# Mutating a minibinder against an Actinosynnema DUF600 protein

The target was a DUF600 family protein from Actinosynnema, or possibly one domain of it.

Target sequence: MAKRQKLNPLQQREILDEVTGMVLDALPQDWDYLELQHHQVGNHLSLAVGLRVAGGGGREWNPSDQIWYLFQDLRSGMYSEGQGTWFSLLYRLERPGRCSVSYEWEQEPAFSAAPPPDEIDLELRRFPRDPEYVPDWFRVRSSA

Starting binder sequence: SKFRIFEDKDGNLWVYDVDTGKLYKLPPEVADSLIFIEKDRDGNEIIHVWDSDSRKFVPIKIEQ

This is the structural model for those sequences.
Amino acid sequence: MAKRQKLNPLQQREILDEVTGMVLDALPQDWDYLELQHHQVGNHLSLAVGLRVAGGGGREWNPSDQIWYLFQDLRSGMYSEGQGTWFSLLYRLERPGRCSVSYEWEQEPAFSAAPPPDEIDLELRRFPRDPEYVPDWFRVRSSA
Amino acid sequence: SKFRIFEDKDGNLWVYDVDTGKLYKLPPEVADSLIFIEKDRDGNEIIHVWDSDSRKFVPIKIEQ
Repeated sequence: MAKRQKLNPLQQREILDEVTGMVLDALPQDWDYLELQHHQVGNHLSLAVGLRVAGGGGREWNPSDQIWYLFQDLRSGMYSEGQGTWFSLLYRLERPGRCSVSYEWEQEPAFSAAPPPDEIDLELRRFPRDPEYVPDWFRVRSSA
Repeated sequence: SKFRIFEDKDGNLWVYDVDTGKLYKLPPEVADSLIFIEKDRDGNEIIHVWDSDSRKFVPIKIEQ
């Protein structure tokens, strides 16, 4: 339903600013390491969260659902004509104080369950790829 | 990014640019801030710090 618009680098950072502000508002003060993983093809999602606190212990924690929606907006806004968009985003916060984001545009995400073929087809309809940008694993999983 | 961020024994934060070998001391007012590093269109590394008042990553000038 949301209108797809290309995001320039400043607009991309503005989404990351909003994510970071929401994350910092909700994290326990003794956080040591946070990782958010967003994997998507079509409407097929695999989301993972890892939080470690001082003393090295892992803790169950979930971001606001709005953060995942912001990542979806980022995904749509980063579409490059004929080249698709990324399949995986990795957001990290690390002490002493680093924030980083990385994107994977080619490799198959480590989905907990493989995406159905119709989600591969949906992905290509929403975010078309010229043939040289279609990953080999799309052809193995497509319905055609 | 090819920066390493580390803390010395006095609590000062440093940014090490792996590509150039240069080492920059961050101002003390940003010692507990988050650092976000990205490249500009010319390939220059731009260091940003989280500003809690504006709720955004803002660039800082690095002295050599």

All structures and changes in binding described here were predicted by computation, and none was measured.

## Round 1: F6T and R55Y

Binder F6 had no lasting target contact, while R55 hydrogen-bonded to the backbone of target G21 and formed a salt bridge with target D25. With F6T and R55Y, the modelled interface deteriorated relative to the starting design. No reliable binding pose emerged. Tyrosine cannot replace arginine's charge, a plausible cause, although F6T may have contributed.

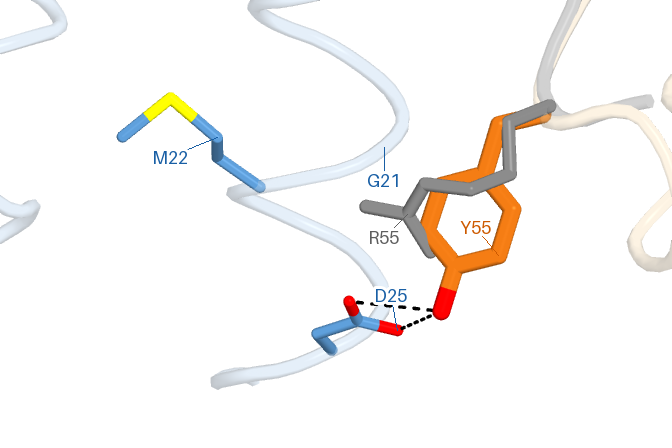
R55Y beside target G21, M22 and D25, with the old side chain gray, the new one orange and target residues blue. Throughout, dashed lines are the polar contacts of just the one model drawn; the text follows the consensus of the predictions, so the two can differ.

## Round 2: L13V, S33K and L34F

Binder L34 rested against target L24, L93 and G97, while binder S33 grazed that glycine and L13 made no steady contact. The modelled interface deteriorated under L13V, S33K and L34F. The binder's placement became uncertain, perhaps because phenylalanine crowded the leucine's hydrophobic site.

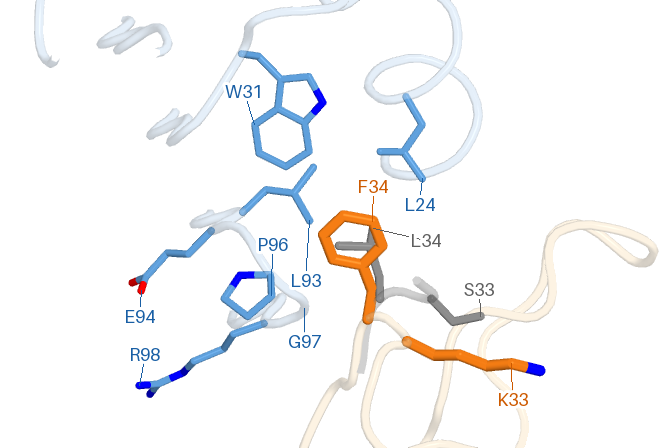
L34F and S33K with target L24, L93, G97 and neighboring residues.

## Round 3: S33K and H48A

S33K and H48A replaced residues that only brushed target G97 and R13, respectively. The modelled interface was essentially unchanged, so the starting design remained the current lead. Binder K33 still grazed target G97, A48 made no steady contact, and binder F36 gained contact with target S100. This tolerance made S33K an unlikely culprit in round 2.

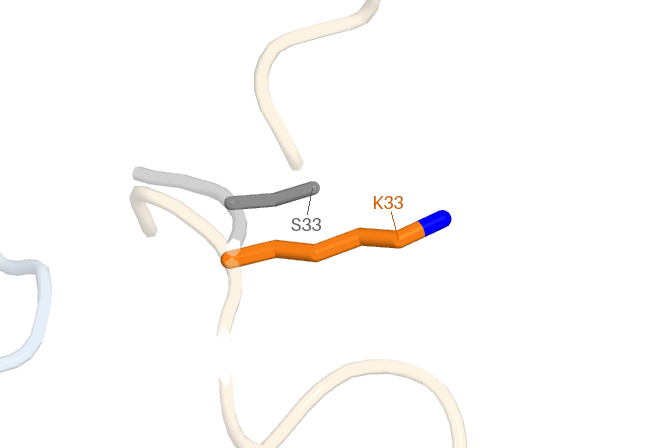
S33K, with no target residue near enough to draw.

## Round 4: E7D, K39T and F57W

Binder F57 lay against target T20 and C99, its backbone hydrogen-bonded to target D17, while binder E7 and K39 had no regular partners. E7D, K39T and F57W improved the modelled interface and were carried forward.

The shorter D7 formed a salt bridge with target R98. The larger W57 kept the old contacts, added packing against target R13 and D17, and hydrogen-bonded to target T20. Either gain could explain the result, whereas binder T39 showed no steady contact.

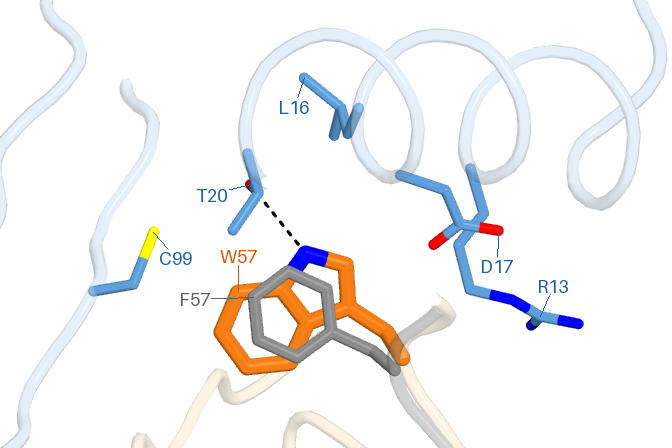
F57W among target R13, L16, D17, T20 and C99.

## Round 5: F6L, H48Q and K56F

In the current lead, F6 brushed target R98, H48 hydrogen-bonded to target R13, and K56 leaned on target D17. After F6L, H48Q and K56F, the modelled interface deteriorated sharply, leaving no dependable pose. Removing a positive charge beside an aspartate may have hurt, but that mutation was not tested alone.

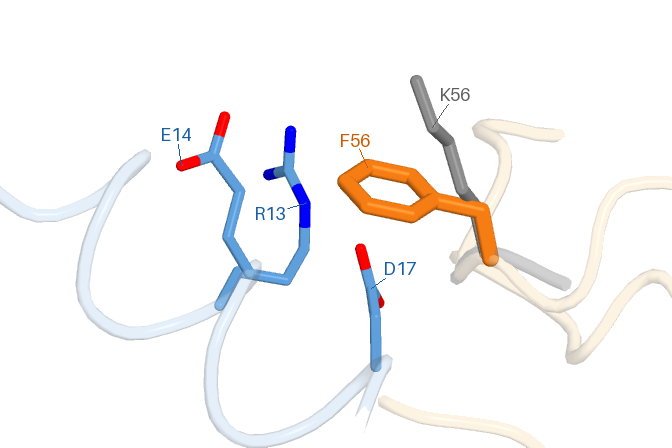
K56F, overlaid on the earlier design's pose, near target R13, E14 and D17.

## Round 6: R4E, F36L and S54T

Of the residues replaced by R4E, F36L and S54T, only F36 consistently touched the target, along strand residues C99, S100 and V101. The modelled interface held about level, and the mutations were not kept. Binder L36 still reached target C99 and S100, suggesting that a smaller hydrophobic side chain sufficed.

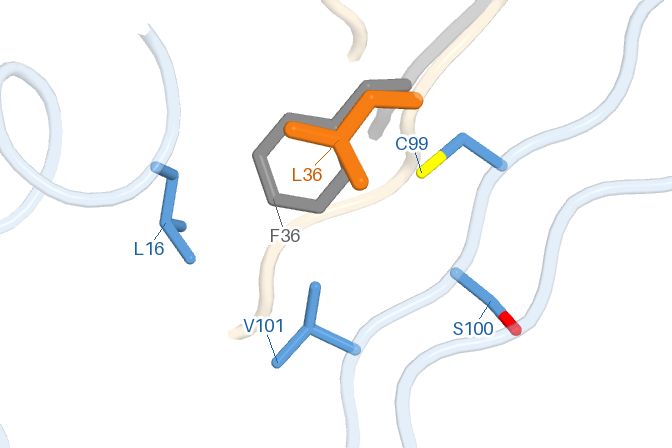
F36L with target L16, C99, S100 and V101.

## Round 7: I5V and F36L

F36L returned at the same strand contact, now with I5V, which replaced a residue that packed against target R98 and bonded to it through the backbone. The modelled interface improved, and both mutations joined the current lead.

V5 left target R98, which instead met the backbone of binder A31 and packed against binder L34 and I35. L36 retained all of the phenylalanine's partners, while binder E38 lost a salt bridge to target R13. Given round 6, the rearrangement around target R98 seemed the likelier benefit, though I5V was never isolated.

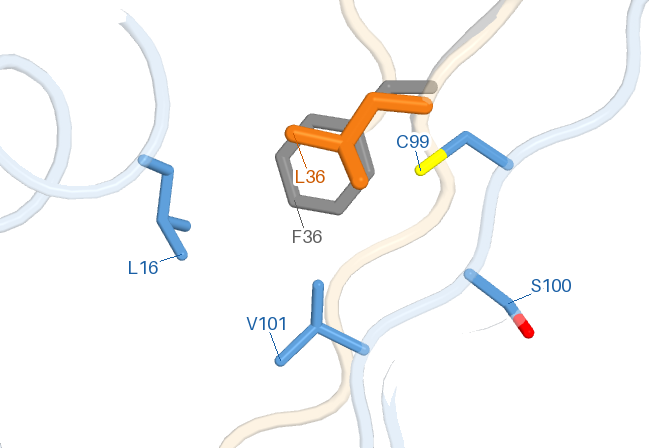
F36L beside target C99, S100, V101 and L16.

## Round 8: L34Y and R55M

Binder L34 now contacted target G97 and R98, and binder R55 still held target G21 and D25. L34Y and R55M made the modelled interface deteriorate severely. No trustworthy pose remained. The pair combined suspected liabilities from earlier rounds: an aromatic ring at position 34 and loss of charge at 55.

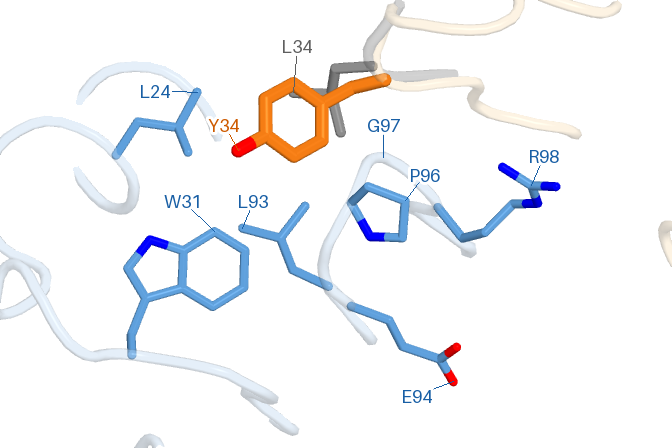
L34Y among target residues including L24, L93, G97 and R98.

## Round 9: D7E, W50N and P59Q

Binder W50 covered target helix residues D17, T20, G21 and L24; D7 paired with target R98, and P59 lay against target R13. With D7E, W50N and P59Q, the modelled interface deteriorated greatly, and the binder could not be placed reliably. Small, polar asparagine probably could not replace tryptophan's broad surface, although the other mutations also altered contact residues.

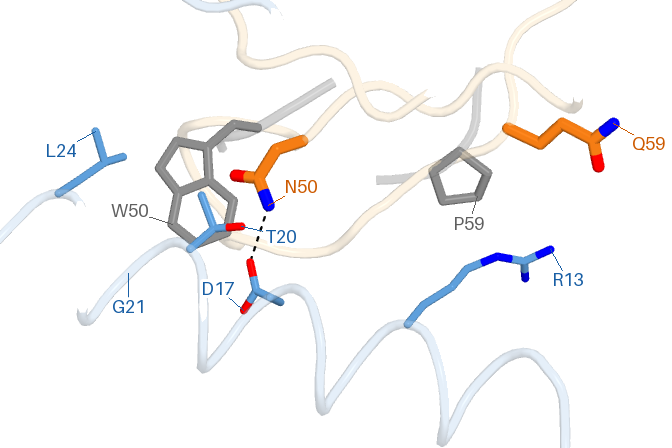
W50N and P59Q facing target R13, D17, T20, G21 and L24.

## Round 10: D7Q and I35V

D7Q and I35V both altered partners of target R98, which formed a salt bridge with the aspartate and packed against the isoleucine. The modelled interface deteriorated.

Q7 merely grazed target P96. V35 kept its backbone hydrogen bonds to target G97 and C99 but lost the arginine contact. Hydrogen bonds from binder A31 to target R98 and binder E38 to target Y103 also disappeared. A looser hold on the arginine was the likely cause.

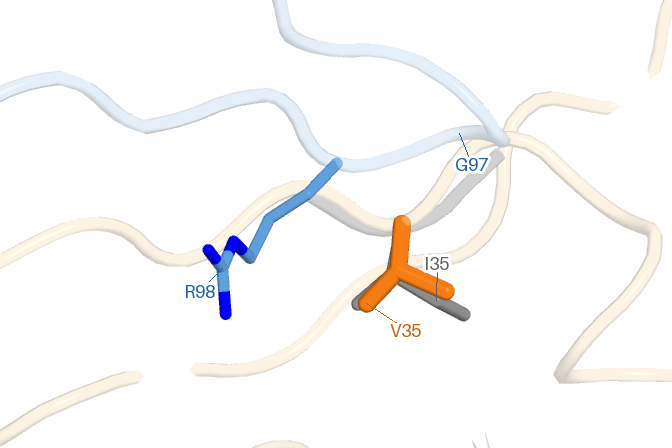
I35V next to target G97 and R98.

## Round 11: S54T and W57F

S54T changed a loop residue with no steady contact, while W57F removed the indole spanning target R13, L16, D17, T20 and C99. This pair caused the modelled interface to deteriorate. F57 lacked the packing with target L16 and the hydrogen bond to target T20, and binder A31, L36 and E38 also lost contacts. Since S54T appeared harmless in round 6, losing the indole probably mattered more.

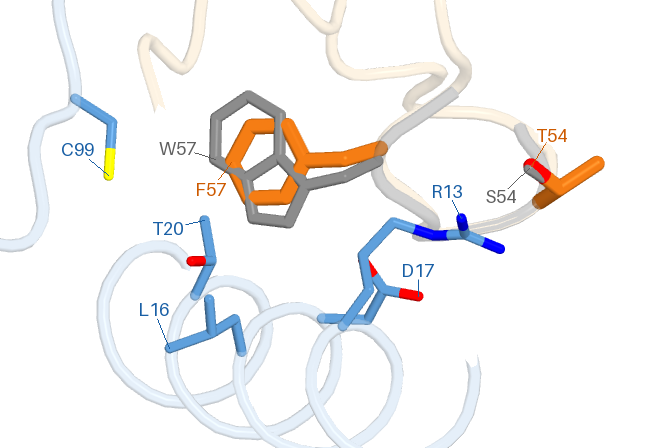
W57F and S54T with target R13, L16, D17, T20 and C99.

## Round 12: S33E, R41M and W57K

Binder S33 bonded through its backbone to target R98, R41 engaged target Q83 and W105 near the like-charged R129, and binder W57 lay along the target helix. A steep deterioration of the modelled interface followed S33E, R41M and W57K. The pose was unresolved. Lysine may have suited the partly hydrophobic site poorly, and methionine could not reproduce arginine's hydrogen bonds to target Q83.

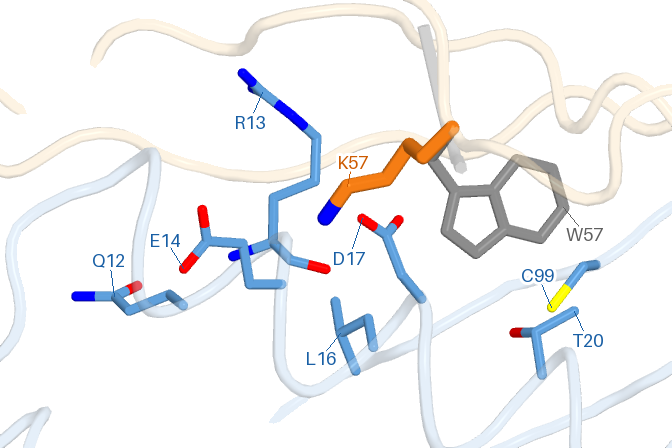
W57K, overlaid on the earlier design's pose, near target residues including R13, L16, D17 and T20.

## Round 13: I37T, I46F and W57L

Binder I37 paired its backbone with target C99 and V101, I46 had no steady contact, and W57 held its place on the target helix. The modelled interface improved with I37T, I46F and W57L, and all were retained.

T37 preserved the backbone pairing, and F46 gained no target partner. L57 packed against target R13 and L16, its backbone bonding to target R13 and D17, but gave up target T20 and C99. Binder L34 and L36 also lost some packing. These contacts did not explain the improvement.

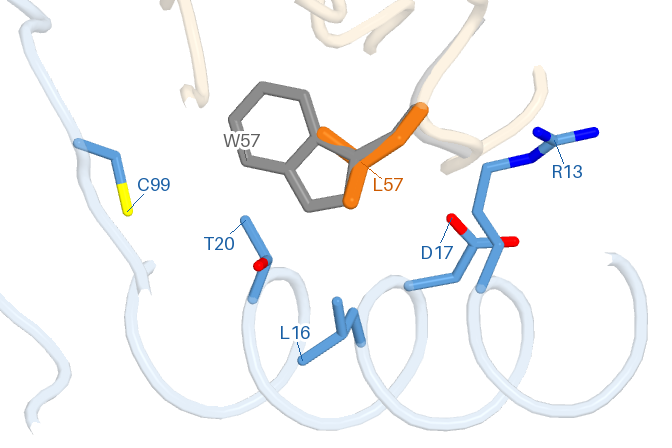
W57L among target R13, L16, D17, T20 and C99.

## Round 14: T37M and E38Y

Next to the backbone-paired T37, binder E38 packed against and hydrogen-bonded to target Y103. On introducing T37M and E38Y, the modelled interface deteriorated drastically. No convincing pose was found, possibly because adjacent bulkier side chains disturbed the pairing of the strands.

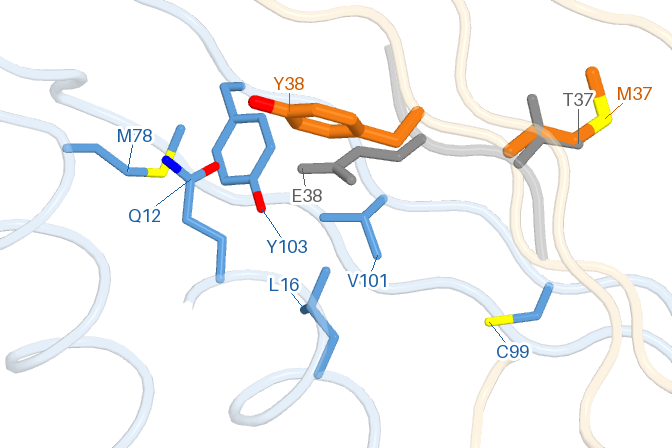
E38Y and T37M near target residues including L16, C99, V101 and Y103.

## Round 15: L13V, V18I and E38V

Binder L13 skimmed target R98, V18 had no regular partner, and E38 engaged target Y103. L13V, V18I and E38V left the modelled interface much the same and were not adopted. V38 only brushed target L16, V101 and Y103, so the glutamate's hydrogen bond appeared dispensable. New packing of binder L34 with target T20 and binder R41 with target Q83 may have compensated.

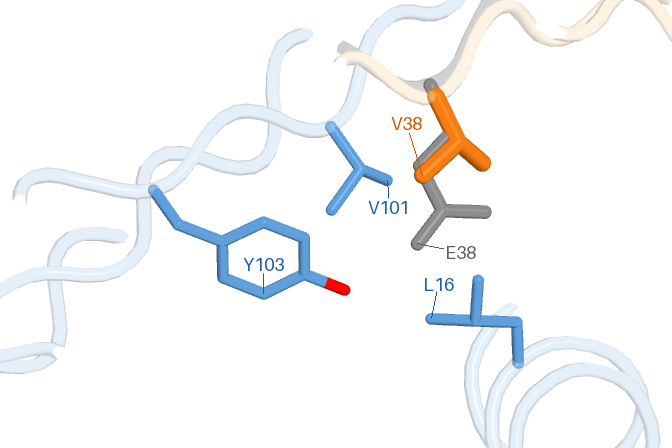
E38V beside target L16, V101 and Y103.

## Round 16: D7V and L13F

D7V replaced the salt-bridge partner of target R98, and L13F enlarged a residue lightly touching that arginine. The modelled interface deteriorated heavily, with no reliable pose. Lost charge pairing, crowding by the ring, or both could have been responsible.

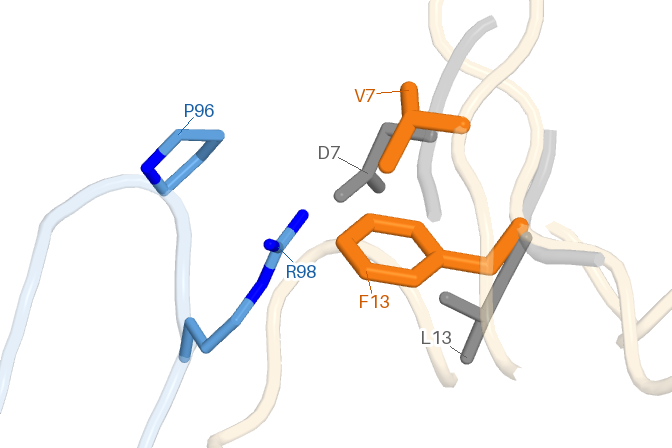
D7V and L13F near target P96 and R98.

## Round 17: V15A and E45T

V15A and E45T changed binder strand residues with no lasting target contact. The modelled interface improved, and this variant became the current lead. Neither new residue engaged the target, so the contacts offered no explanation, though an effect on the binder's own fold was possible.

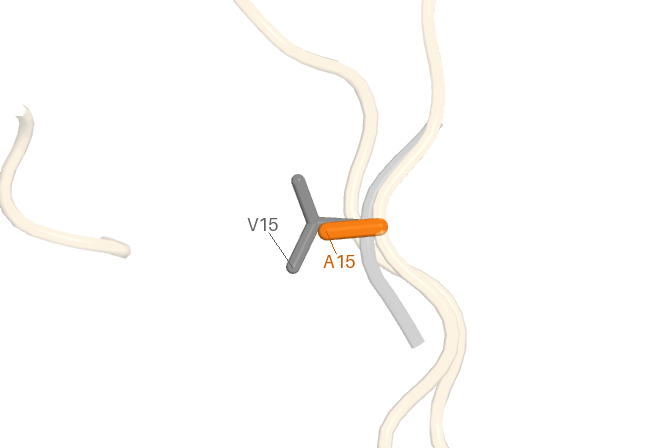
V15A, with no target residue close enough to show.

## Round 18: L57V and P59V

Binder L57 and P59 both rested on target R13, with the leucine also reaching target L16 and D17. Under L57V and P59V, the modelled interface deteriorated sharply, and the pose became uncertain. Valine may have been too short at 57, and replacing proline may have loosened the nearby backbone.

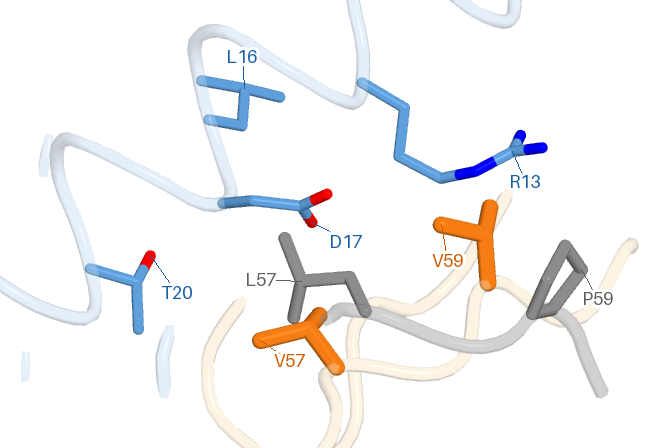
L57V and P59V, overlaid on the earlier design's pose, with target R13, L16, D17 and T20.

## Round 19: D7N and L13F

Target R98 formed a salt bridge with binder D7 and now packed against binder L13. D7N and L13F brought a large deterioration of the modelled interface, leaving no credible pose. Asparagine keeps aspartate's size without its charge, which suggested that charge mattered, but L13F confounded the comparison, as in round 16.

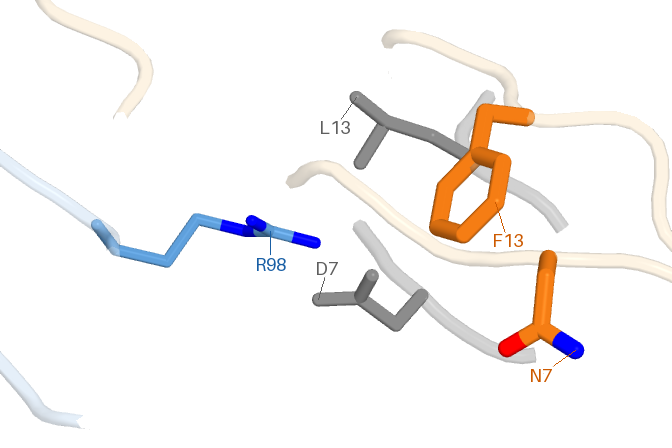
D7N and L13F beside target R98.

## The design carrying I5V, E7D, V15A, F36L, I37T, K39T, E45T, I46F and F57L

The round 17 design was the best overall. Its modelled interface was confidently predicted and greatly improved over the start.

Final binder sequence: SKFRVFDDKDGNLWAYDVDTGKLYKLPPEVADSLILTETDRDGNTFIHVWDSDSRKLVPIKIEQ

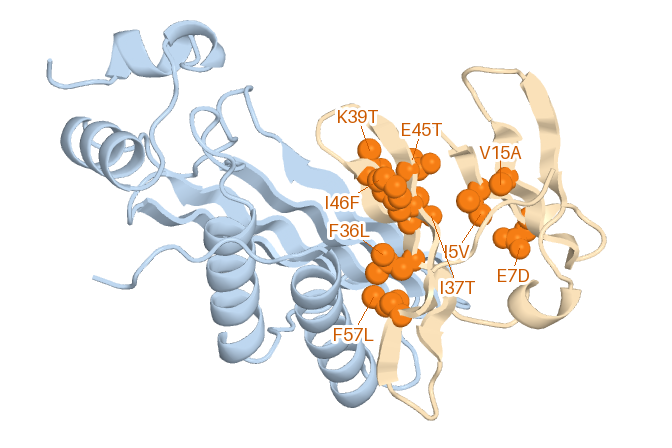
The final complex, with the target pale blue, the binder pale orange and side chains that differ from the start as orange spheres.

## What this target wants from a binder

The predictions favored a binder strand whose positions 35, 37 and 39 paired backbone to backbone with target G97, C99 and V101, supported by leucines at binder positions 34 and 36. They also favored surrounding target R98 with an aspartate at binder position 7, aliphatic side chains at 13 and 35, and backbone hydrogen bonds from 31 and 33.

Against the target helix, the preferred binder had a broad aromatic at 50, arginine at 55 for target D25, lysine at 56, leucine or tryptophan at 57, and proline at 59. Binder R41 added hydrogen bonds to target Q83, while position 33 tolerated lysine and 38 tolerated valine.

The predictions disfavored aromatics at binder positions 13, 34 and 38, neutral residues at 7 and 55, a small polar residue at 50, and lysine or valine at 57. Because every round combined mutations, each of these preferences remains an inference.